# Mutating a nanobody against acylphosphatase

The target was acylphosphatase from a Nitrospirota bacterium.

Target sequence: MEKSRAHIFVSGVVQGVFYRASVVSEADRIGGIAGWGRNLRDGRVEIVCEGDRGKVDKLVTWLWKGPEHAQVTDVEVAWKKATGEFSNFDIRL

Starting nanobody, numbered sequentially along the chain: QVQLVESGGGLVQPGGSLRLSCAASGITIGYNPMGWYRQAPGKQRELVARSVGDEFTQYADSVKGRFTISRDNDKSTVYLQMNSLKPEDTAVYYCNIHRYRTPGGPSRKSWGQGTQVTVSS

The two are predicted to dock like this:
């Protein structure tokens, strides 16, 4: 089954609220999603992930919610061809 | 071309109800996030309710328990049921949709033209 790749930017109050760690936990809960997330200097969170399209769609839906103290105002998603390069879901600095 | 058309606004007494509709053309709404925002004169546009996929809804604190967002994907329409209306709910109500493009493009937002809701004795 062919994997999908999403390049994602999350805006709002999304840094300093455990957003990236919560993304890792949610990706693990859904299962079959690998990639990374990092904080950007402009205050956004950047995420790149791969998995079955339905699973990645579930993660994107959750990204609008985020952890309790996040205030998400936007989620941008660009879909790309998967490379298969990820084996786990990391936090990058 | 994506167009969103809001309807169902009007004048209603306090305690009354209205049901807003937002019909989308040029797009299948699918799992795209859709929301209702409102703007009263002299105020900033604020989120009222958002529906994301079939798993997550979000409401402004001021409308929780009184307003319900729903969607009908077959009709490409999102609704806002507004009950127990108060004068402070008076505003122009706008719907929007976030469109996720595949492949390659960034998401885009589309907005409707708005529908007036007036709650007055």
């Amino acid at each position: 089954m062919e994997k999908s790749r999403a390049h994602i930017f999350v805006s709002g109050v999304v840094q300093g609220v455990f957003y990236r760690a919560s993304v890792v936990s949610e990706a693990d809960r859904i299962g079959g999603i690998a990639g990374w997330g990092r904080n950007l200097r402009d205050g956004r969170v950047e995420i790149v992930c791969e998995g079955d399209r339905g699973k990645v769609d579930k993660l994107v839906t959750w990204l609008w919610k985020g952890p309790e103290h996040a205030q998400v105002t936007d989620v941008e998603v660009a879909w790309k061809k998967a490379t298969g390069e990820f084996s786990n879901f990391d936090i990058r600095l | 071309q994506v167009q969103l058309v809001e309807s169902g606004g009007g004048l209603v007494q306090p305690g009354g109800s209205l049901r807003l509709s937002c019909a989308a053309s040029g797009i299948t709404i699918g799992y795209n996030p859709m929301g209702w925002y409102r703007q009263a004169p002299g105020k900033q546009r604020e989120l009222v309710a958002r529906s994301v996929g079939d798993e997550f809804t979000q409401y402004a604190d001021s409308v929780k328990g009184r307003f319900t967002i729903s969607r009908d994907n077959d009709k490409s329409t999102v609704y806002l049921q507004m009950n127990s209306l108060k004068p402070e709910d008076t505003a122009v109500y706008y719907c929007n949709i976030h469109r996720y493009r595949t492949p390659g493009g960034p998401s885009r937002k589309s907005w409707g033209q708005g529908t007036q809701v007036t709650v007055s004795s």

All structures and effects on binding described here were predicted from computer models, and none was measured.

## 1. Y100W

The Y100W mutant ranked lower than the starting design. In the nanobody's CDR3 loop, Tyr100 had rested against the target's Val60 and Val77 and hydrogen-bonded to Trp64 and the Val75 backbone. The mutant could not be placed reliably, perhaps because tryptophan's rigid double ring was too bulky here.

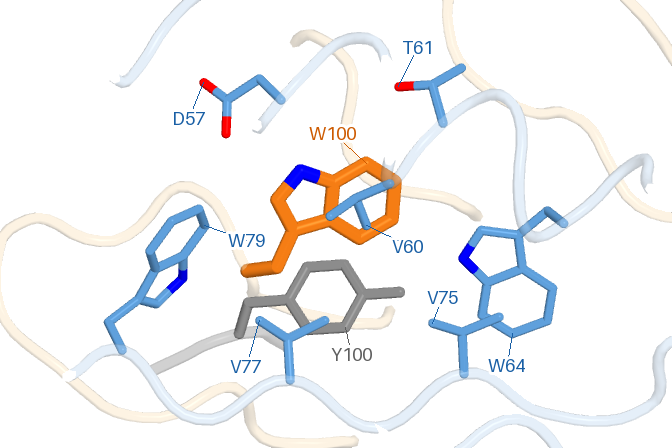
Y100W near target Val60, Trp64, Val75 and Val77, with the old side chain gray, the new one orange and target residues blue. Only one of the repeated predictions is pictured each time, with dashes for its possible hydrogen bonds; only those that persist from model to model count as bonds in the text.

## 2. G105D

G105D left the ranking about where it was, so the starting sequence remained the working design. Gly105 in CDR3 had only grazed target Val77 and Ala78. The mutant's pose was uncertain, leaving the role of the added negative charge unknown.

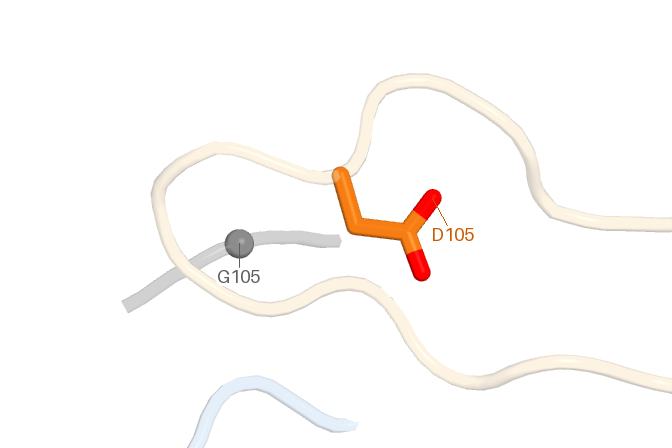
G105D overlaid on the earlier pose, with no target residue near enough to draw.

## 3. Y100V

With Y100V, the design ranked lower. No dependable pose emerged. Valine is nonpolar but short and branched next to the backbone, so it may have lacked the reach to fill Tyr100's place among target Val60, Trp64 and Val77.

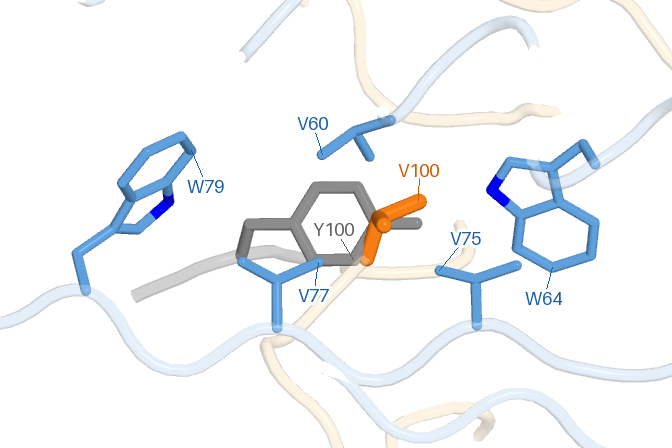
Y100V overlaid on the earlier pose, near target Val60, Trp64, Val75, Val77 and Trp79.

## 4. T102P

T102P ranked higher and became the working design. Thr102 in CDR3 had leaned on target Trp79, whereas the proline made no lasting contact, and its neighbours changed partners. The backbone hydrogen bond to Trp79 passed from nanobody Gly104 to Tyr100, which lost its bond to the Val75 backbone. Nanobody Arg101 gained a salt bridge with target Asp57, though it also approached the like-charged Arg53. Proline restricts the backbone, so the benefit plausibly came from reshaping the loop.

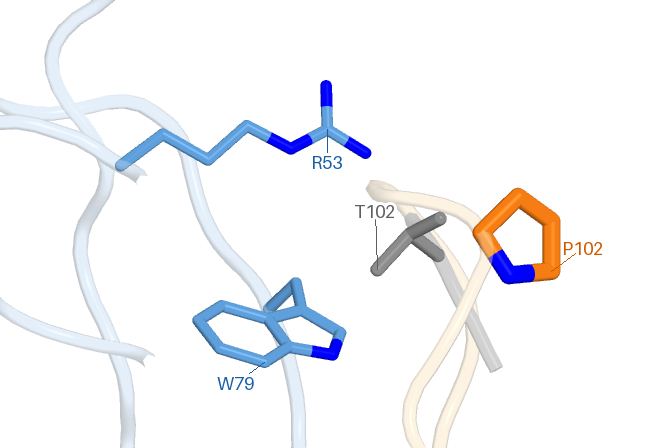
T102P beside target Arg53 and Trp79.

## 5. G53E

G53E fell far below the working design. Gly53 in CDR2 had just brushed target Thr61, and the mutant had no trustworthy pose. Glycine takes little space and permits unusual backbone angles, so glutamate may have crowded the helix or strained the loop.

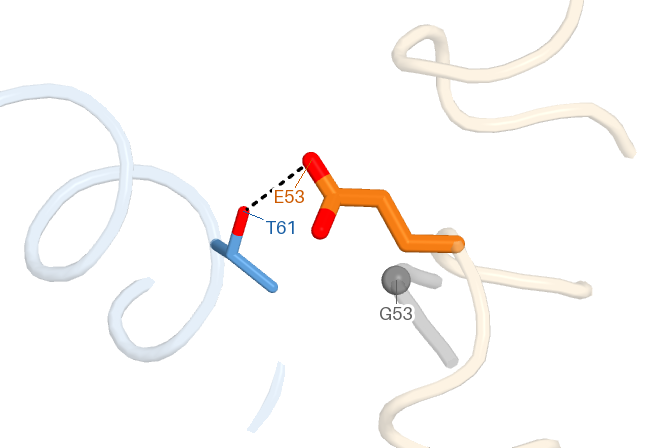
G53E beside target Thr61.

## 6. S107I

The S107I mutant ranked far lower. Ser107 in CDR3 had lain against target Val77, hydrogen-bonding to its backbone through both its own backbone and its side chain. Isoleucine is larger and has no hydroxyl, which may explain why the complex could no longer be modelled with confidence.

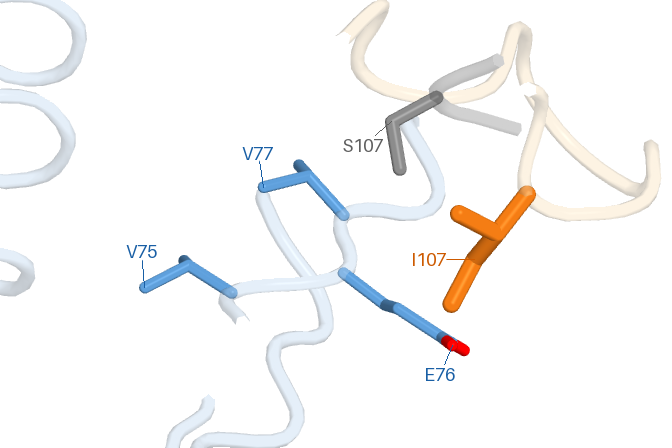
S107I overlaid on the earlier pose, near target Val75, Glu76 and Val77.

## 7. Y100M

Y100M ranked far higher and joined T102P in the working design. Tyrosine had contacted target Val60 and Val77 and hydrogen-bonded to Trp64. Methionine instead nestled against Trp64 and Val75, keeping the backbone bond to Trp79. Nearby, nanobody Arg101 settled against Asp57, while His98 lost a hydrogen bond to the Val75 backbone.

Tyrosine's hydroxyl was therefore dispensable. A long, flexible, nonpolar chain may have fitted this hydrophobic patch better than rigid rings or a short valine, although tryptophan and valine were tested before T102P.

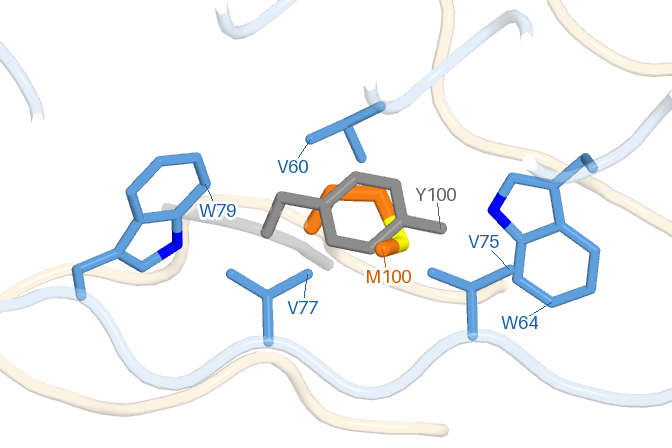
Y100M among target Val60, Trp64, Val75, Val77 and Trp79.

## 8. R50N

R50N lowered the ranking. Arg50 in CDR2 had lain against target Trp64 and hydrogen-bonded to the Val72 backbone, but the shorter asparagine scarcely reached Trp64. Nanobody Tyr37, Gln58 and Asp61 gained hydrogen bonds to the target's Gln71–Thr73 stretch, yet these apparently did not replace arginine's combination of a long packing surface and a polar tip.

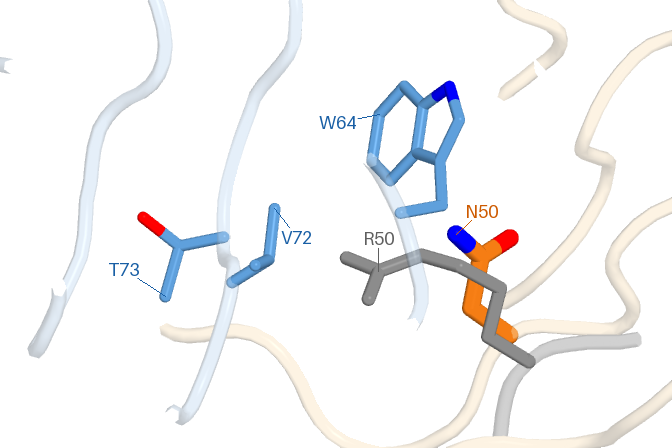
R50N near target Trp64, Val72 and Thr73.

## 9. F56Y

F56Y ranked about level and was not kept. Either ring at this CDR2 position sat against target Trp64 and Lys65, and the added hydroxyl found no partner on the target. A new hydrogen bond from nanobody Arg50 to the target's Thr73 backbone brought no evident benefit.

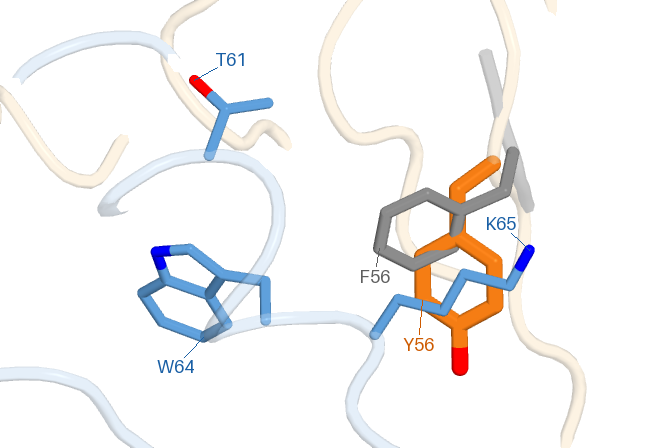
F56Y near target Thr61, Trp64 and Lys65.

## 10. H98K

The H98K mutant came out lower than the working design. Like His98 in CDR3, lysine touched target Trp64, and it added a salt bridge with Asp74 and a hydrogen bond to the Val75 backbone. Nanobody Arg50 and Gln58 also gained hydrogen bonds. These contacts did not explain the decline, though stripping water from a charged group can cost more than its new bonds repay.

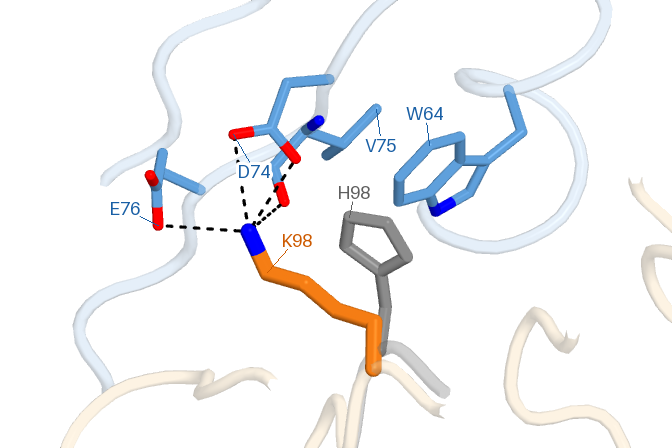
H98K near target Trp64, Asp74, Val75 and Glu76.

## 11. P103R

Making the P103R mutation also gave a lower ranking. Neither residue at this CDR3 position touched the target consistently, so contacts offered no explanation. The proline may have helped hold the loop's shape.

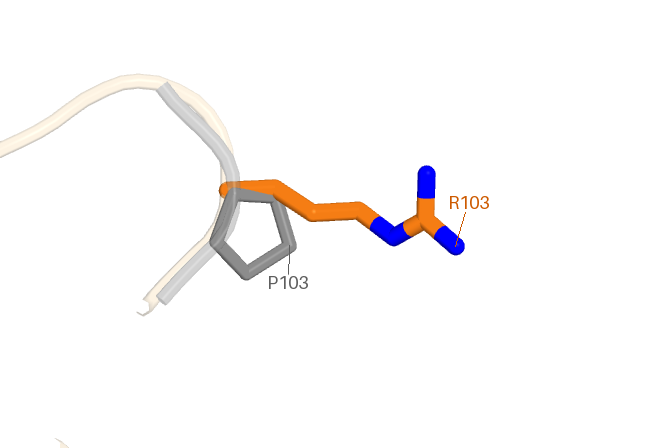
P103R, with no target residue within drawing range.

## 12. S107V

S107V ranked far lower. Its binding pose was unresolved, as with isoleucine. Since a smaller branched side chain fared similarly, the likely problem was losing serine's hydroxyl bond to the target's Val77 backbone, or crowding that strand.

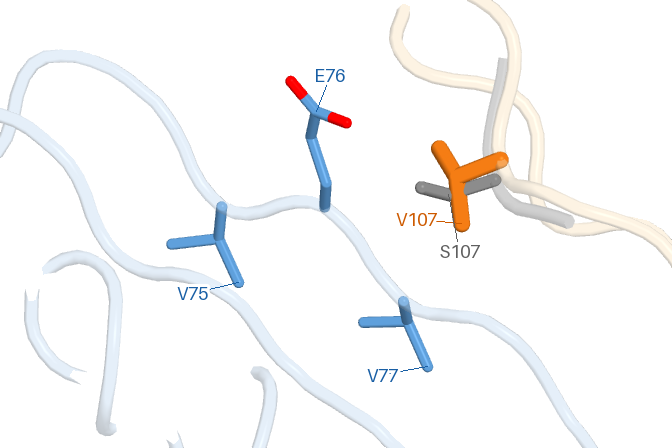
S107V beside target Val75, Glu76 and Val77.

## 13. R50M + F56Y + S107I + K109R

Together, R50M + F56Y + S107I + K109R ranked far lower. The mutations altered two nanobody residues lying on target Trp64, the serine bonded to Val77, and CDR3's Lys109, which had formed a salt bridge with Asp74. No reliable pose was found. S107I had caused a large drop alone and could have sufficed here, so little could be learned about the others.

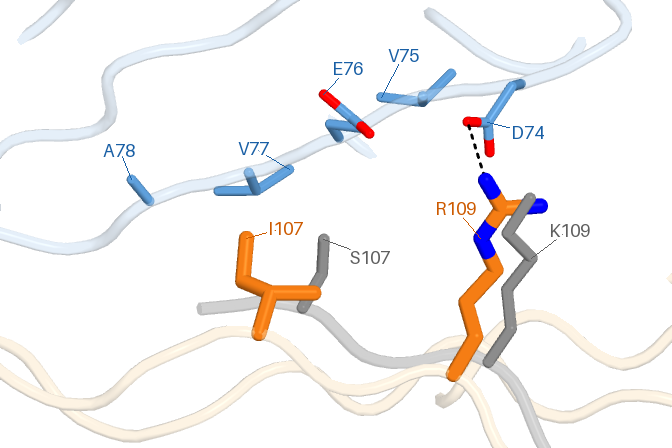
S107I and K109R near the target stretch from Asp74 to Ala78.

## 14. G104Y

G104Y made no appreciable difference to the ranking and was set aside. Gly104 in CDR3 had no persistent contact, while tyrosine reached target Lys80. Nanobody Met100 gained contact with Val77, and Arg50 bonded to the Thr73 backbone. Arg101 exchanged its side-chain contacts with target Ser4 and Arg53 for a backbone hydrogen bond to Arg53. Gains and losses may have cancelled.

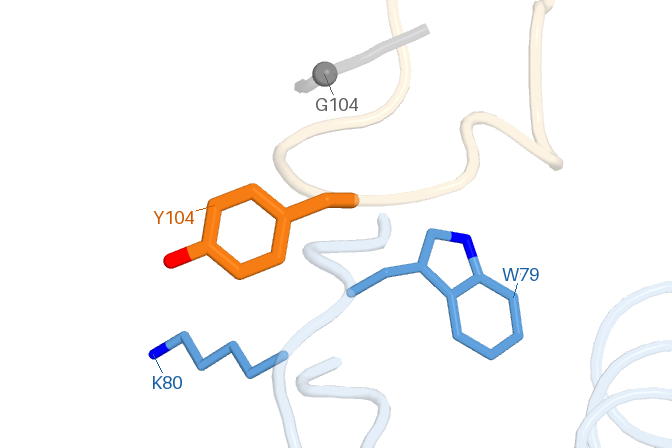
G104Y near target Trp79 and Lys80, with the old binder overlaid on the new pose.

## 15. P106Y

The P106Y mutant ranked roughly even with the working design. Pro106 in CDR3 had skimmed target Val77 and Ala78. Tyrosine rested on Ala78, and nanobody Gly105 gained a backbone hydrogen bond with Trp79, but neither brought a clear advantage.

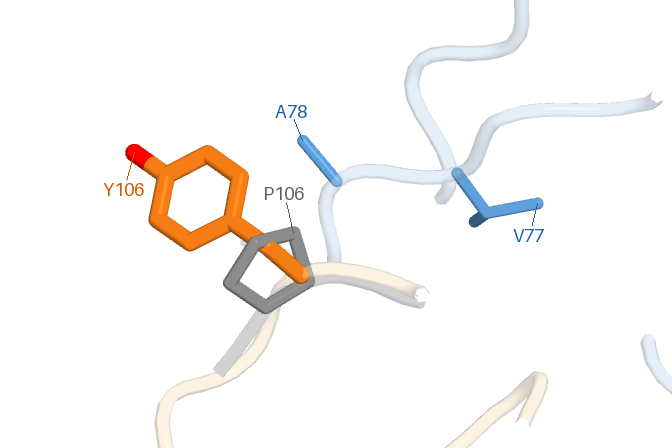
P106Y beside target Val77 and Ala78.

## 16. P106N

With P106N, the ranking again held steady, and proline stayed. Asparagine also lay against target Ala78. That a small polar residue and a large aromatic one behaved alike suggested a tolerant position at the interface's edge.

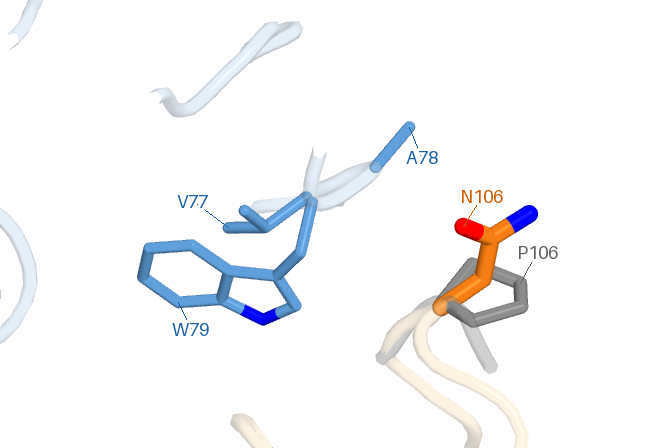
P106N near target Val77, Ala78 and Trp79.

## 17. Y31W + P33V + M100R + S107G

The mutant carrying Y31W + P33V + M100R + S107G ranked far lower. In CDR1, Tyr31 had lightly touched target Thr61, and Pro33 had contacted Trp64. The mutant's placement was uncertain, and no single cause could be separated. Plausible ones were arginine's charge in Met100's hydrophobic site and the loss of Ser107's hydroxyl.

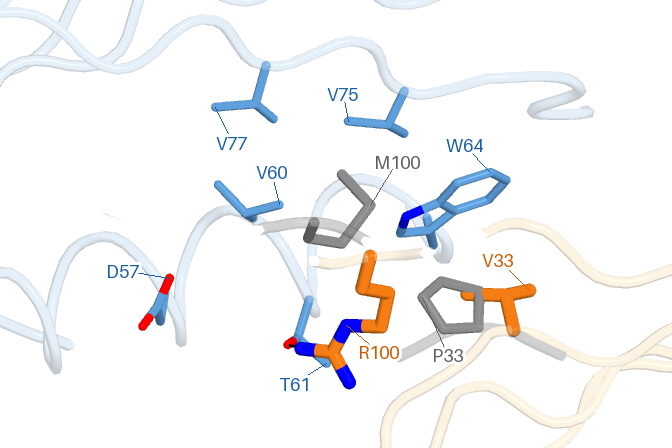
M100R and P33V near target Asp57, Val60, Thr61, Trp64, Val75 and Val77.

## 18. P33L + M100I + G105R + P106V

P33L + M100I + G105R + P106V dropped far down the ranking. Nanobody Pro33 and Met100 had both pressed on target Trp64, while Gly105 and Pro106 had only skirted the Val77–Trp79 strand. Modelling gave no convincing pose. Isoleucine branches like the valine tried at position 100 and may have fitted poorly, but any of these mutations could have contributed.

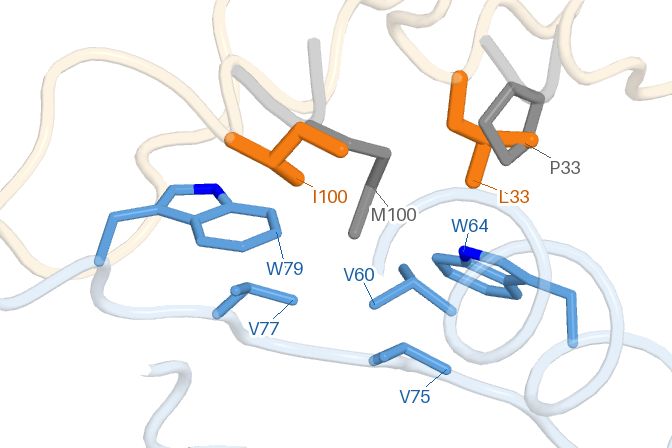
P33L and M100I near target Val60, Trp64, Val75, Val77 and Trp79.

## 19. P33V + F56Y + Q58N + G104Y

P33V + F56Y + Q58N + G104Y ranked higher and was adopted. Nanobody Val33 kept proline's contact with target Trp64. Tyr56 shifted from Trp64 to Thr61 and Trp62 while staying on Lys65, and Tyr104 reached Lys80. Asn58 in CDR2 gave up glutamine's faint contacts with Trp64 and Val72.

The changes at nanobody Arg50 and Arg101 seen with G104Y alone recurred, and Arg101 also hydrogen-bonded to target Thr61. F56Y and G104Y had each been neutral, and P33V and Q58N were never tested singly, so the gain could be credited only to the combination.

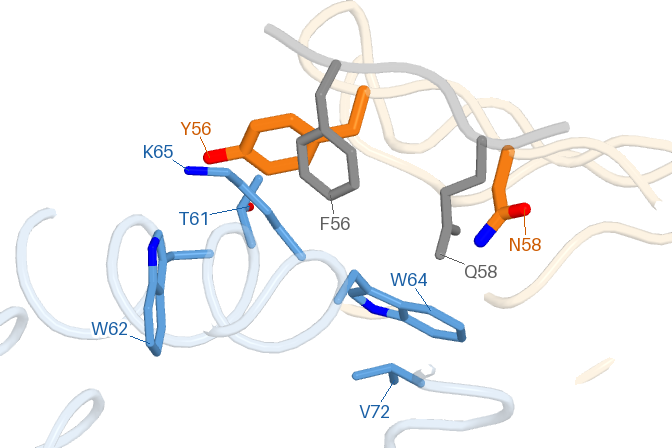
F56Y and Q58N near target Thr61, Trp62, Trp64, Lys65 and Val72.

## The final design

This last mutant was the best overall, carrying P33V + F56Y + Q58N + Y100M + T102P + G104Y. It ranked far higher than the start, and its interface was predicted with confidence.

Final sequence: QVQLVESGGGLVQPGGSLRLSCAASGITIGYNVMGWYRQAPGKQRELVARSVGDEYTNYADSVKGRFTISRDNDKSTVYLQMNSLKPEDTAVYYCNIHRMRPPYGPSRKSWGQGTQVTVSS

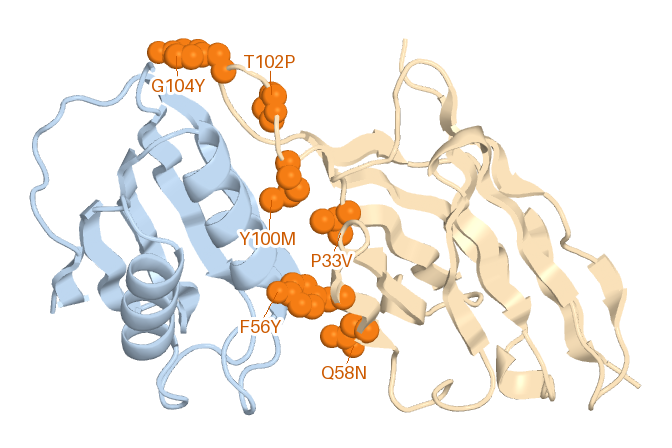
The final complex, with the target pale blue, the nanobody pale orange and side chains differing from the start as orange spheres.

## What this target wants

The predictions favored a binder that covered the target's helical Trp64 and followed the neighbouring strand from Asp74 to Lys80. Nanobody Val33, Arg50, Val52, His98 and Met100 surrounded the tryptophan. The preferred side chains were flexible, nonpolar methionine at 100, long arginine at 50 to reach the Val72 and Thr73 backbone, and histidine over lysine at 98. An aromatic ring at 56 covered more of the helix.

Along the strand, the models favored small, hydroxyl-bearing Ser107 at target Val77, with backbone hydrogen bonds from nanobody Met100 and Gly105 to Trp79. Lys109 supplied a positive partner for target Asp74, though it was never varied alone. Prolines at 102 and 103 were preferred, probably for loop shape, while positions 104 and 106 tolerated larger residues.

The predictions argued against branched hydrophobic residues at 107, tryptophan or valine at 100, a short side chain at 50 and glutamate in place of Gly53. Extra hydrogen bonds or salt bridges did not by themselves ensure better predicted binding.